# Editing a nanobody against a Dysgonomonas DUF1858 protein

A helical isoleucine stands out in this site on a DUF1858 domain-containing protein from Dysgonomonas, with hydrophobic neighbours close by and polar and basic side chains around them. Every structure and binding outcome here was computed by a model, and none was measured experimentally.

Target: MDTQLDINLQTKVAEMLDHYPQLEEVLLELSPSFAKLKNPILRKTIARVATLKQISEIARLNPGELISSLRKKANLCPANTNTEESHKFLPQPEWVNEEIVIETFDVCPILNEGKSPMKQIIEKSQSLKAEQILKIVTPFVPVPIIDILKAKEYKYWSKSNNNLIETYIIKE

Starting nanobody: QVQLVESGGGLVQPGGRLRLSCAASGFSFSGVIMQWYRQSPGTERELVAAISNGDSDTDYGDSVKGRFTISRDNAKTTVYLEMNSLKPEDTATYYCSAFRQLSFYWGRGTQVTVSS

The predicted pose of the binder on its target:
Amino acid sequence: MDTQLDINLQTKVAEMLDHYPQLEEVLLELSPSFAKLKNPILRKTIARVATLKQISEIARLNPGELISSLRKKANLCPANTNTEESHKFLPQPEWVNEEIVIETFDVCPILNEGKSPMKQIIEKSQSLKAEQILKIVTPFVPVPIIDILKAKEYKYWSKSNNNLIETYIIKE
Amino acid sequence: QVQLVESGGGLVQPGGRLRLSCAASGFSFSGVIMQWYRQSPGTERELVAAISNGDSDTDYGDSVKGRFTISRDNAKTTVYLEMNSLKPEDTATYYCSAFRQLSFYWGRGTQVTVSS
Repeated sequence: MDTQLDINLQTKVAEMLDHYPQLEEVLLELSPSFAKLKNPILRKTIARVATLKQISEIARLNPGELISSLRKKANLCPANTNTEESHKFLPQPEWVNEEIVIETFDVCPILNEGKSPMKQIIEKSQSLKAEQILKIVTPFVPVPIIDILKAKEYKYWSKSNNNLIETYIIKE
Repeated sequence: QVQLVESGGGLVQPGGRLRLSCAASGFSFSGVIMQWYRQSPGTERELVAAISNGDSDTDYGDSVKGRFTISRDNAKTTVYLEMNSLKPEDTATYYCSAFRQLSFYWGRGTQVTVSS
């Protein structure tokens, strides 16, 4: 299905390029050395076992900048690489039901453009009917949005999935 | 100067097992991607196994998957190939390879012959 591959320092180069072919261009822009990945032998051998961490070392690139550039081009949320977040989420409430999720709103492209998704989330929440859920995807727990929704008498629940936060929103 | 010295090859019966070793010197071994390739007369060299940081970062050629295991010992600067359930088709010269500075470096190879 439409499973999104995370991009981090442990991600294998071949797996990443299979999921996001457009990232080959980003690698070439970061270092001409990556032109060797057009070699089928390297692509079928080295790239299958080499992590992004190792490739950054081989190409003498900053690993954080490498990951950020790749994630941005892949339209993934900005990585929270500077925080050790051991977050305990509440148990899933009974009202959370994937079958009544009418929309999954991924805010990561908006955040990557440096814009706020706040207006869109509020508008989408206000169009919810009884027993409809809006699901939003964010790179961290969206406390400011949650505070606004609580003040407007919405219920919410969040969980972690693949280094992203999924927040379910339903009207009280 | 990069040096890769293979050992452990020999003659073995079908169904048998061998362990190849590759002693590496002349470079910083940690972090270098190591591989085993093999070549039979009249064929192209083919990948057998590759290992990057440790046992979880490995890959294998389709014909050896499940039968061969690559591993490394960074303290001994040595890479290994455990070969089990050997078949006559596994008969080849086996080459150790290091991938560093975007180039492949090769050992002289060791002969493995699987024959009854």

That isoleucine is the target's Ile46. Numbering is sequential along each chain and follows no antibody scheme. All edits were made in the nanobody, and each mutant was compared with the reference, the best design so far, beginning with the starting sequence.

## 1. I33S+A50F+N53L

Ile33 in CDR1 rested against the target's Ile46 and Ala50. In CDR2, the nanobody's own Ala50 met target Val49, and Asn53 grazed target Thr51 and Gln54. The modelled interface deteriorated, and the mutant could not be placed reliably. Serine may have given up hydrophobic contact while phenylalanine crowded Val49, but the effects could not be separated.

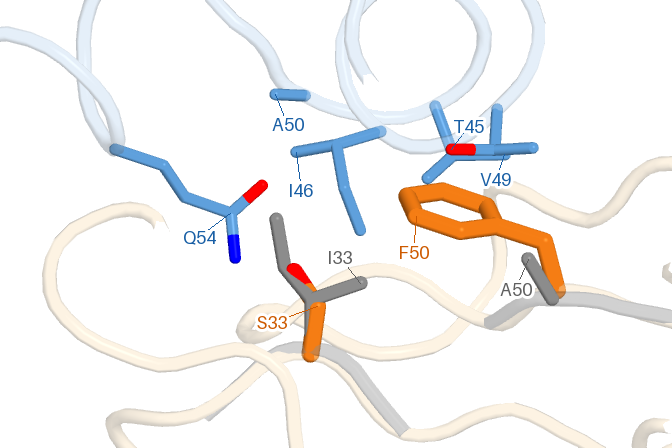
I33S and A50F laid onto the reference pose near target Ile46, Val49 and Ala50, with old side chains gray, new ones orange and target residues blue. The close-ups each come from a single predicted structure, whose polar contacts are dashed; the text follows the consensus of the predictions, so the two can differ.

## 2. I33F

Here Ile33, lying against the target's Ile46 and Ala50, was replaced on its own. Predicted affinity fell. No dependable binding mode emerged, so there were no new contacts to inspect. Phenylalanine is hydrophobic too, and its larger, rigid ring may simply have fitted poorly in this background.

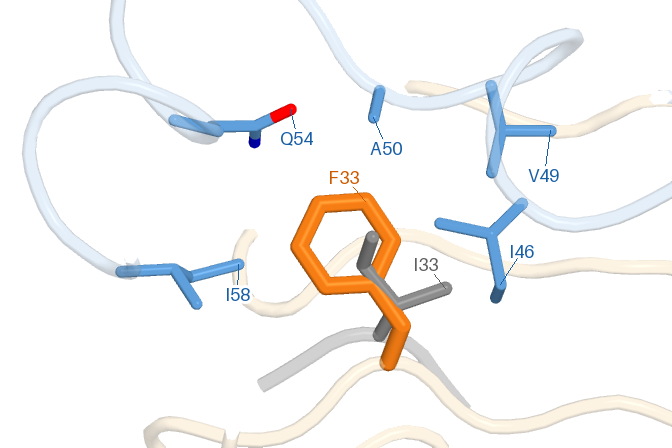
I33F beside target Ile46, Val49, Ala50, Gln54 and Ile58.

## 3. I33F+D57T+F104E

The same ring was combined with edits at Asp57 in CDR2, which formed a salt bridge with target Lys12, and Phe104 in CDR3, which covered target Leu42 and Ile46. The set was predicted to diminish binding, and its placement was uncertain. Glutamate against hydrophobic side chains would probably be costly to desolvate, although I33F alone had already been unfavourable.

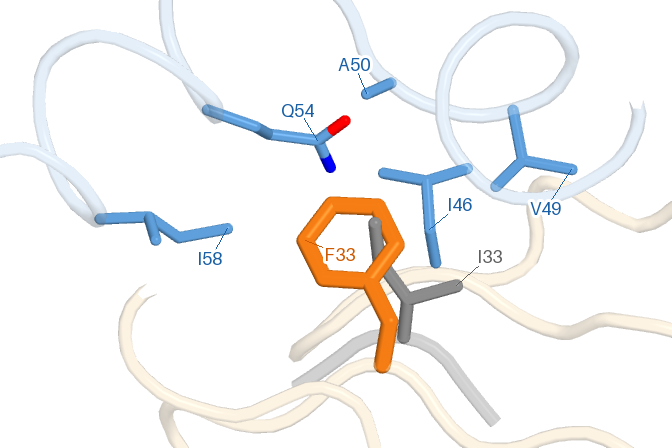
I33F with target Ile46, Val49, Ala50, Gln54 and Ile58 drawn around it.

## 4. G31A+I33L+S52Q+T58P

Gly31 in CDR1 skimmed target Gln54, Ile33 met target Ile46 and Ala50, and Thr58 in CDR2 brushed target Val49. Ser52, also in CDR2, lay against Val49 and hydrogen-bonded to its backbone and to Gln54. The modelled interface deteriorated, leaving no trustworthy pose. Glutamine may have been too long for serine's close hydrogen bonds, and proline could have strained the backbone.

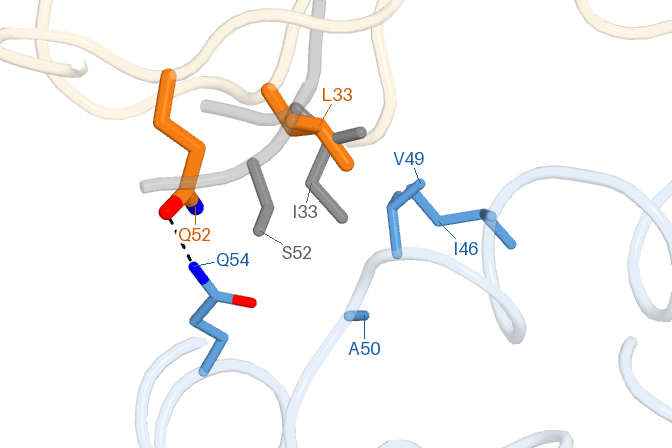
I33L and S52Q near target Ile46, Val49, Ala50 and Gln54.

## 5. A50T+N53I+S56E+D57I

These edits all lay in CDR2. The nanobody's Ala50 touched target Val49, Asn53 grazed target Thr51 and Gln54, Ser56 skimmed target Lys12, and Asp57 paired with that lysine. Predicted affinity fell, and the model settled on no clear arrangement. Two isoleucines facing a polar rim were plausibly a mismatch, though neither was tested alone.

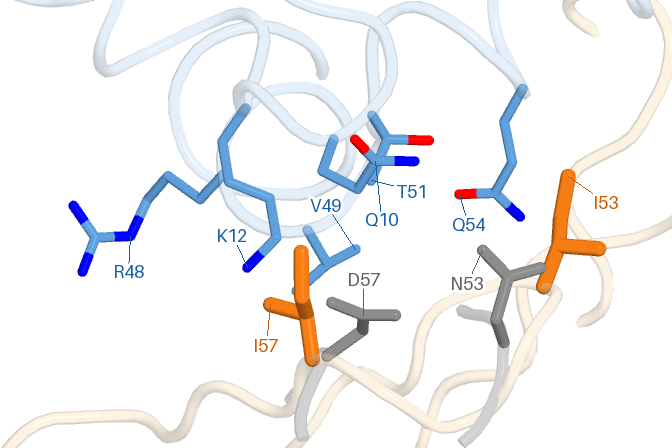
D57I and N53I laid onto the reference pose near target Lys12, Thr51 and Gln54.

## 6. I33P+D57L+F99L+L102I

Ile33 contacted target Ile46 and Ala50, and Asp57 paired with target Lys12. In CDR3, Phe99 covered target Leu42 and Ile46, while Leu102 reached target Ser33, Lys36 and Ile58. Together the edits were predicted to diminish binding. With no reliable complex to examine, distortion of CDR1 by proline and loss of aromatic surface at position 99 remained guesses.

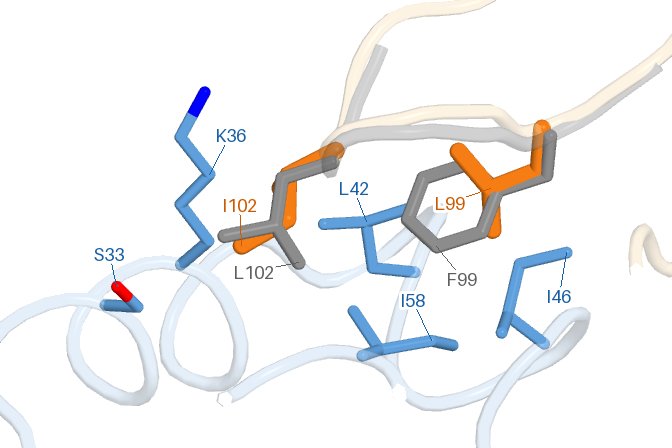
L102I and F99L laid onto the reference pose beside target Ser33, Lys36, Leu42, Ile46 and Ile58.

## 7. V32A+I33F+D59L+L102W

Val32 in CDR1 had no steady partner, while Ile33 met target Ile46 and Ala50. Asp59 in CDR2 formed a salt bridge with target Arg48, and Leu102 touched target Ser33, Lys36 and Ile58. Predicted affinity rose sharply, and this mutant became the reference.

Trp102 kept the leucine's partners and added target Phe34, Leu42 and Ile55, suggesting that the indole filled a hollow that leucine had only partly occupied. Phe33 extended its position's contacts to target Val49 and Gln54. Leu59 gave up the salt bridge but lay along target Thr45, Arg48 and Val49, presumably using their nonpolar portions. Ala32 made no steady contact.

Meanwhile, the nanobody's Ala50 and Ser52 lost their hold on Val49, including the backbone hydrogen bond. A slightly different seating might explain why a ring unfavourable on its own was now accommodated, but no single edit could be credited.

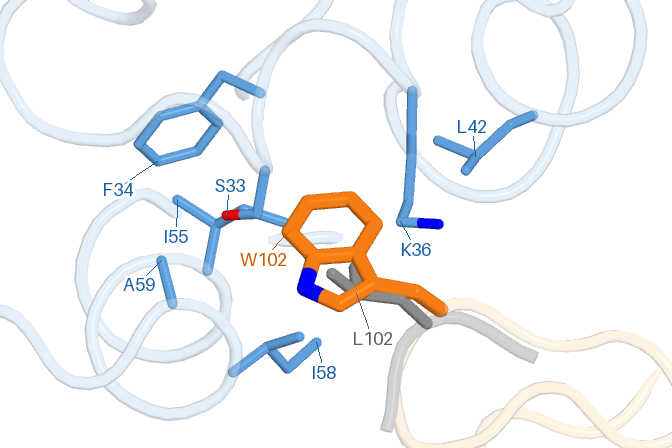
L102W among target Ser33, Phe34, Lys36, Leu42, Ile55, Ile58 and Ala59.

## 8. S52I

In the new reference, Ser52 only brushed target Val49 and Gln54. Exchanging it for isoleucine was predicted to diminish binding severely, and the model no longer located the nanobody with confidence. Such light contacts did not explain the loss. The position may have had little room for a branched side chain, or the hydroxyl may have supported CDR2.

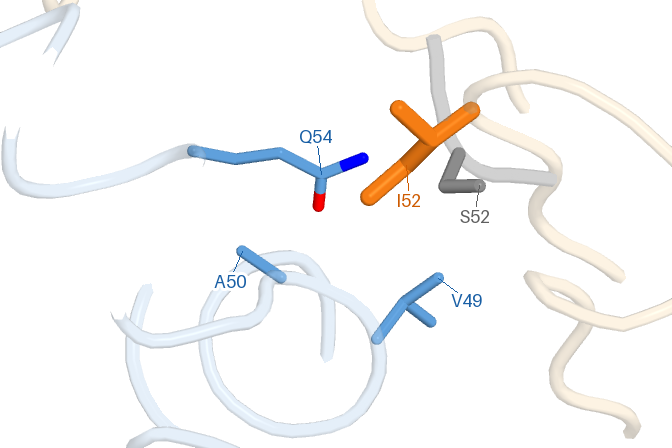
S52I next to target Val49, Ala50 and Gln54.

## 9. F33Y+S52L+L59I+F99L

Phe33 spanned target Ile46, Val49, Ala50 and Gln54, and Ser52 skimmed Val49 and Gln54. Leu59 lay along target Thr45, Arg48 and Val49, and Phe99 covered target Leu42 and Ile46. The modelled interface deteriorated greatly, with no credible pose. Enlarging Ser52 might have sufficed, although the other edits also reshaped hydrophobic contacts.

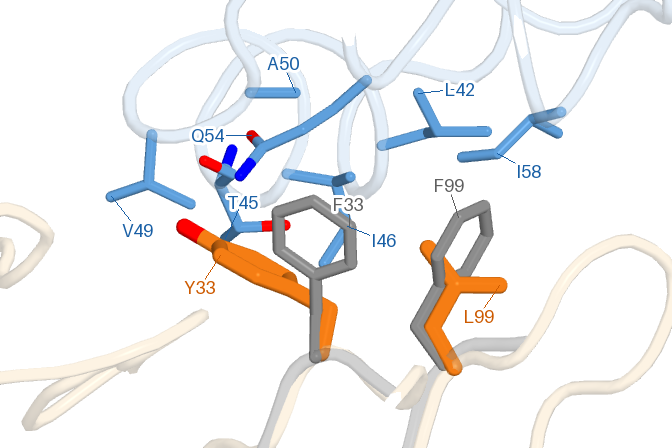
F33Y and F99L laid onto the reference pose near target Leu42, Ile46, Val49, Ala50 and Gln54.

## 10. F33L+S52K+D57S+F99I

Phe33 and Phe99 both leaned on target Ile46, with Phe33 extending towards target Gln54 and Phe99 towards target Leu42. Ser52 grazed target Val49 and Gln54, and Asp57 still paired with target Lys12. Predicted affinity fell steeply, and the binding mode became indeterminate. Losing both rings probably thinned the packing, while lysine brought bulk and positive charge to a site with basic residues of its own.

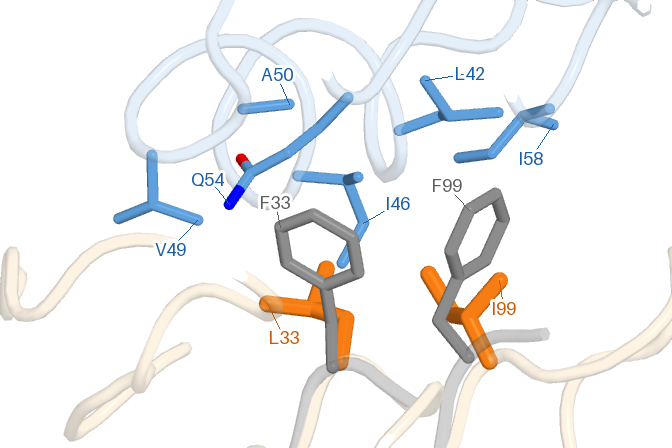
F33L and F99I laid onto the reference pose around target Leu42, Ile46, Val49 and Ala50.

## 11. S52T+D55T+T58V+F99H

In CDR2, Ser52 brushed target Val49 and Gln54, Asp55 hydrogen-bonded to Gln54, and Thr58 skimmed Val49. Phe99 covered target Leu42 and Ile46. The combination was predicted to diminish binding greatly and gave no convincing complex. Histidine is probably too polar for that patch, but the changes at Ser52 and Asp55 could also have contributed.

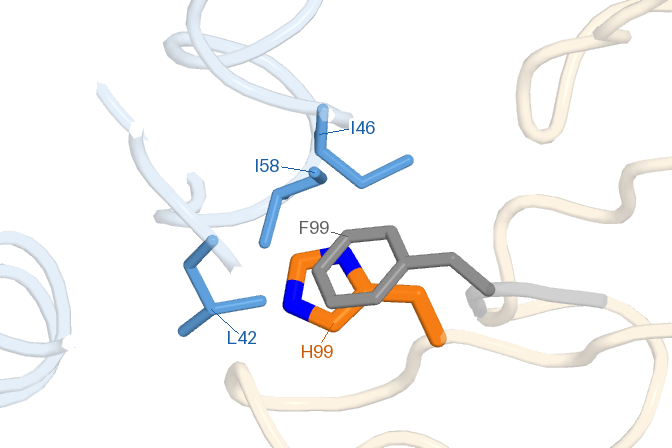
F99H facing target Leu42, Ile46 and Ile58.

## 12. D57N

Asp57 lay against target Lys12 and formed a salt bridge with it. With the amide in its place, the modelled interface improved, and the mutant became the reference. Asn57 still touched Lys12, now without the ion pair, so the contacts did not account for the gain. An exposed salt bridge often contributes little, and a neutral group of the same shape may have been cheaper to desolvate.

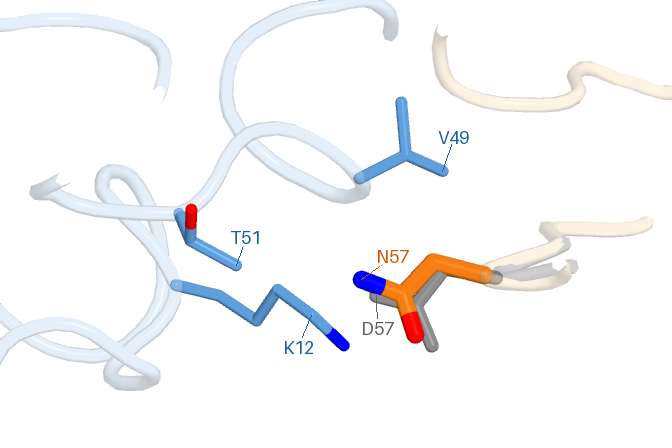
D57N near target Lys12, Val49 and Thr51.

## 13. G31K+G54N+R100V

Gly31 in CDR1, Gly54 in CDR2 and Arg100 in CDR3 all lacked steady contact with the target. Predicted affinity was essentially unchanged, and the reference stood. The nanobody's Asn54 hydrogen-bonded to target Gln54, and Asn57 gained contact with target Val49, while Lys31 and Val100 found no lasting partners. The added contacts were either worth little or offset by the accompanying edits.

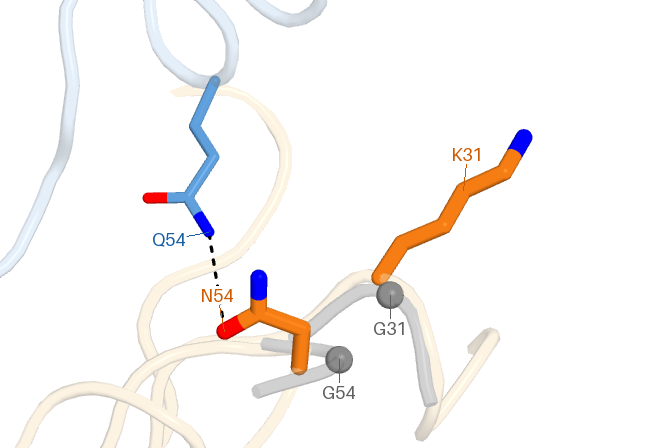
G54N and G31K shown with target Gln54.

## 14. S28T+G54N+S56G

Ser28 in CDR1, like Gly54 and Ser56 in CDR2, had no persistent target partner. The three edits were predicted to boost binding and were carried into a new reference. Asn54 again hydrogen-bonded to target Gln54, and Asp55 regained its bond to the same residue. Thr28 and Gly56 made no steady contacts. Glycine may have let the loop present its polar groups better, since G54N had brought no net gain in the previous combination.

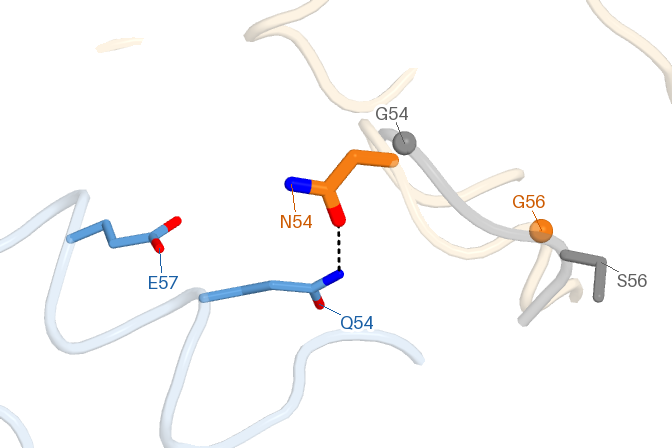
G54N and S56G near target Gln54 and Glu57.

## 15. N54Y+N57W+L59Y

Asn54 hydrogen-bonded to target Gln54, Asn57 only grazed target Lys12, Val49 and Thr51, and Leu59 lay against target Thr45 and Arg48. Predicted affinity fell drastically, and no well-defined pose remained. Three large aromatics probably crowded CDR2 and may have disrupted the bonding to Gln54, though their shares were unresolved.

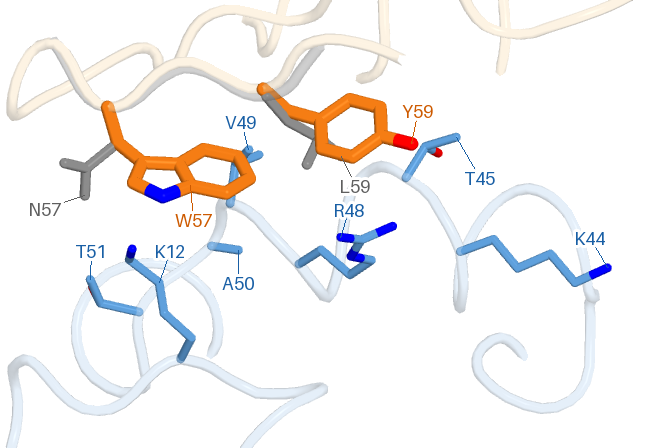
L59Y and N57W laid onto the reference pose near target Lys12, Thr45, Arg48, Val49 and Thr51.

## The resulting design

Mutant 14 was the best overall, carrying S28T+V32A+I33F+G54N+S56G+D57N+D59L+L102W. Its predicted binding was far better than the starting nanobody's, although the modelled interface was only moderately confident.

Final nanobody: QVQLVESGGGLVQPGGRLRLSCAASGFTFSGAFMQWYRQSPGTERELVAAISNNDGNTLYGDSVKGRFTISRDNAKTTVYLEMNSLKPEDTATYYCSAFRQWSFYWGRGTQVTVSS

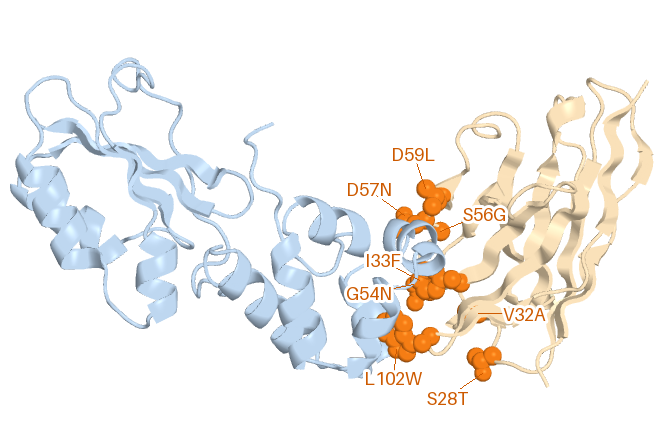
The whole final complex, with the target pale blue, the nanobody pale orange and side chains that differ from the start as orange spheres.

## What this target wants

The predictions favoured an aromatic core over the target's hydrophobic helices. Phe33, Phe99 and Phe104 converged on target Ile46, and Trp102 filled the space lined by target Phe34, Leu42, Ile55, Ile58 and Ala59. Phe33 was favoured only alongside Ala32, Leu59 and Trp102, so these are best kept as a set. Leu59 supplied aliphatic contact with target Thr45 and Arg48, supported by framework Tyr37 and Leu47 at Thr45, while Gln35 met Ile46.

At the rim, the models preferred compact polar side chains: Asn53, Asn54 and Asp55 for hydrogen bonding to target Gln54, and neutral Asn57 near target Lys12. Neither starting salt bridge had to be kept.

The predictions argued against enlarging Ser52, even where it made little contact. Loading CDR2 with aromatics, introducing prolines, and replacing the core phenylalanines with smaller or more polar residues also fared poorly, though only in combinations that left individual effects uncertain.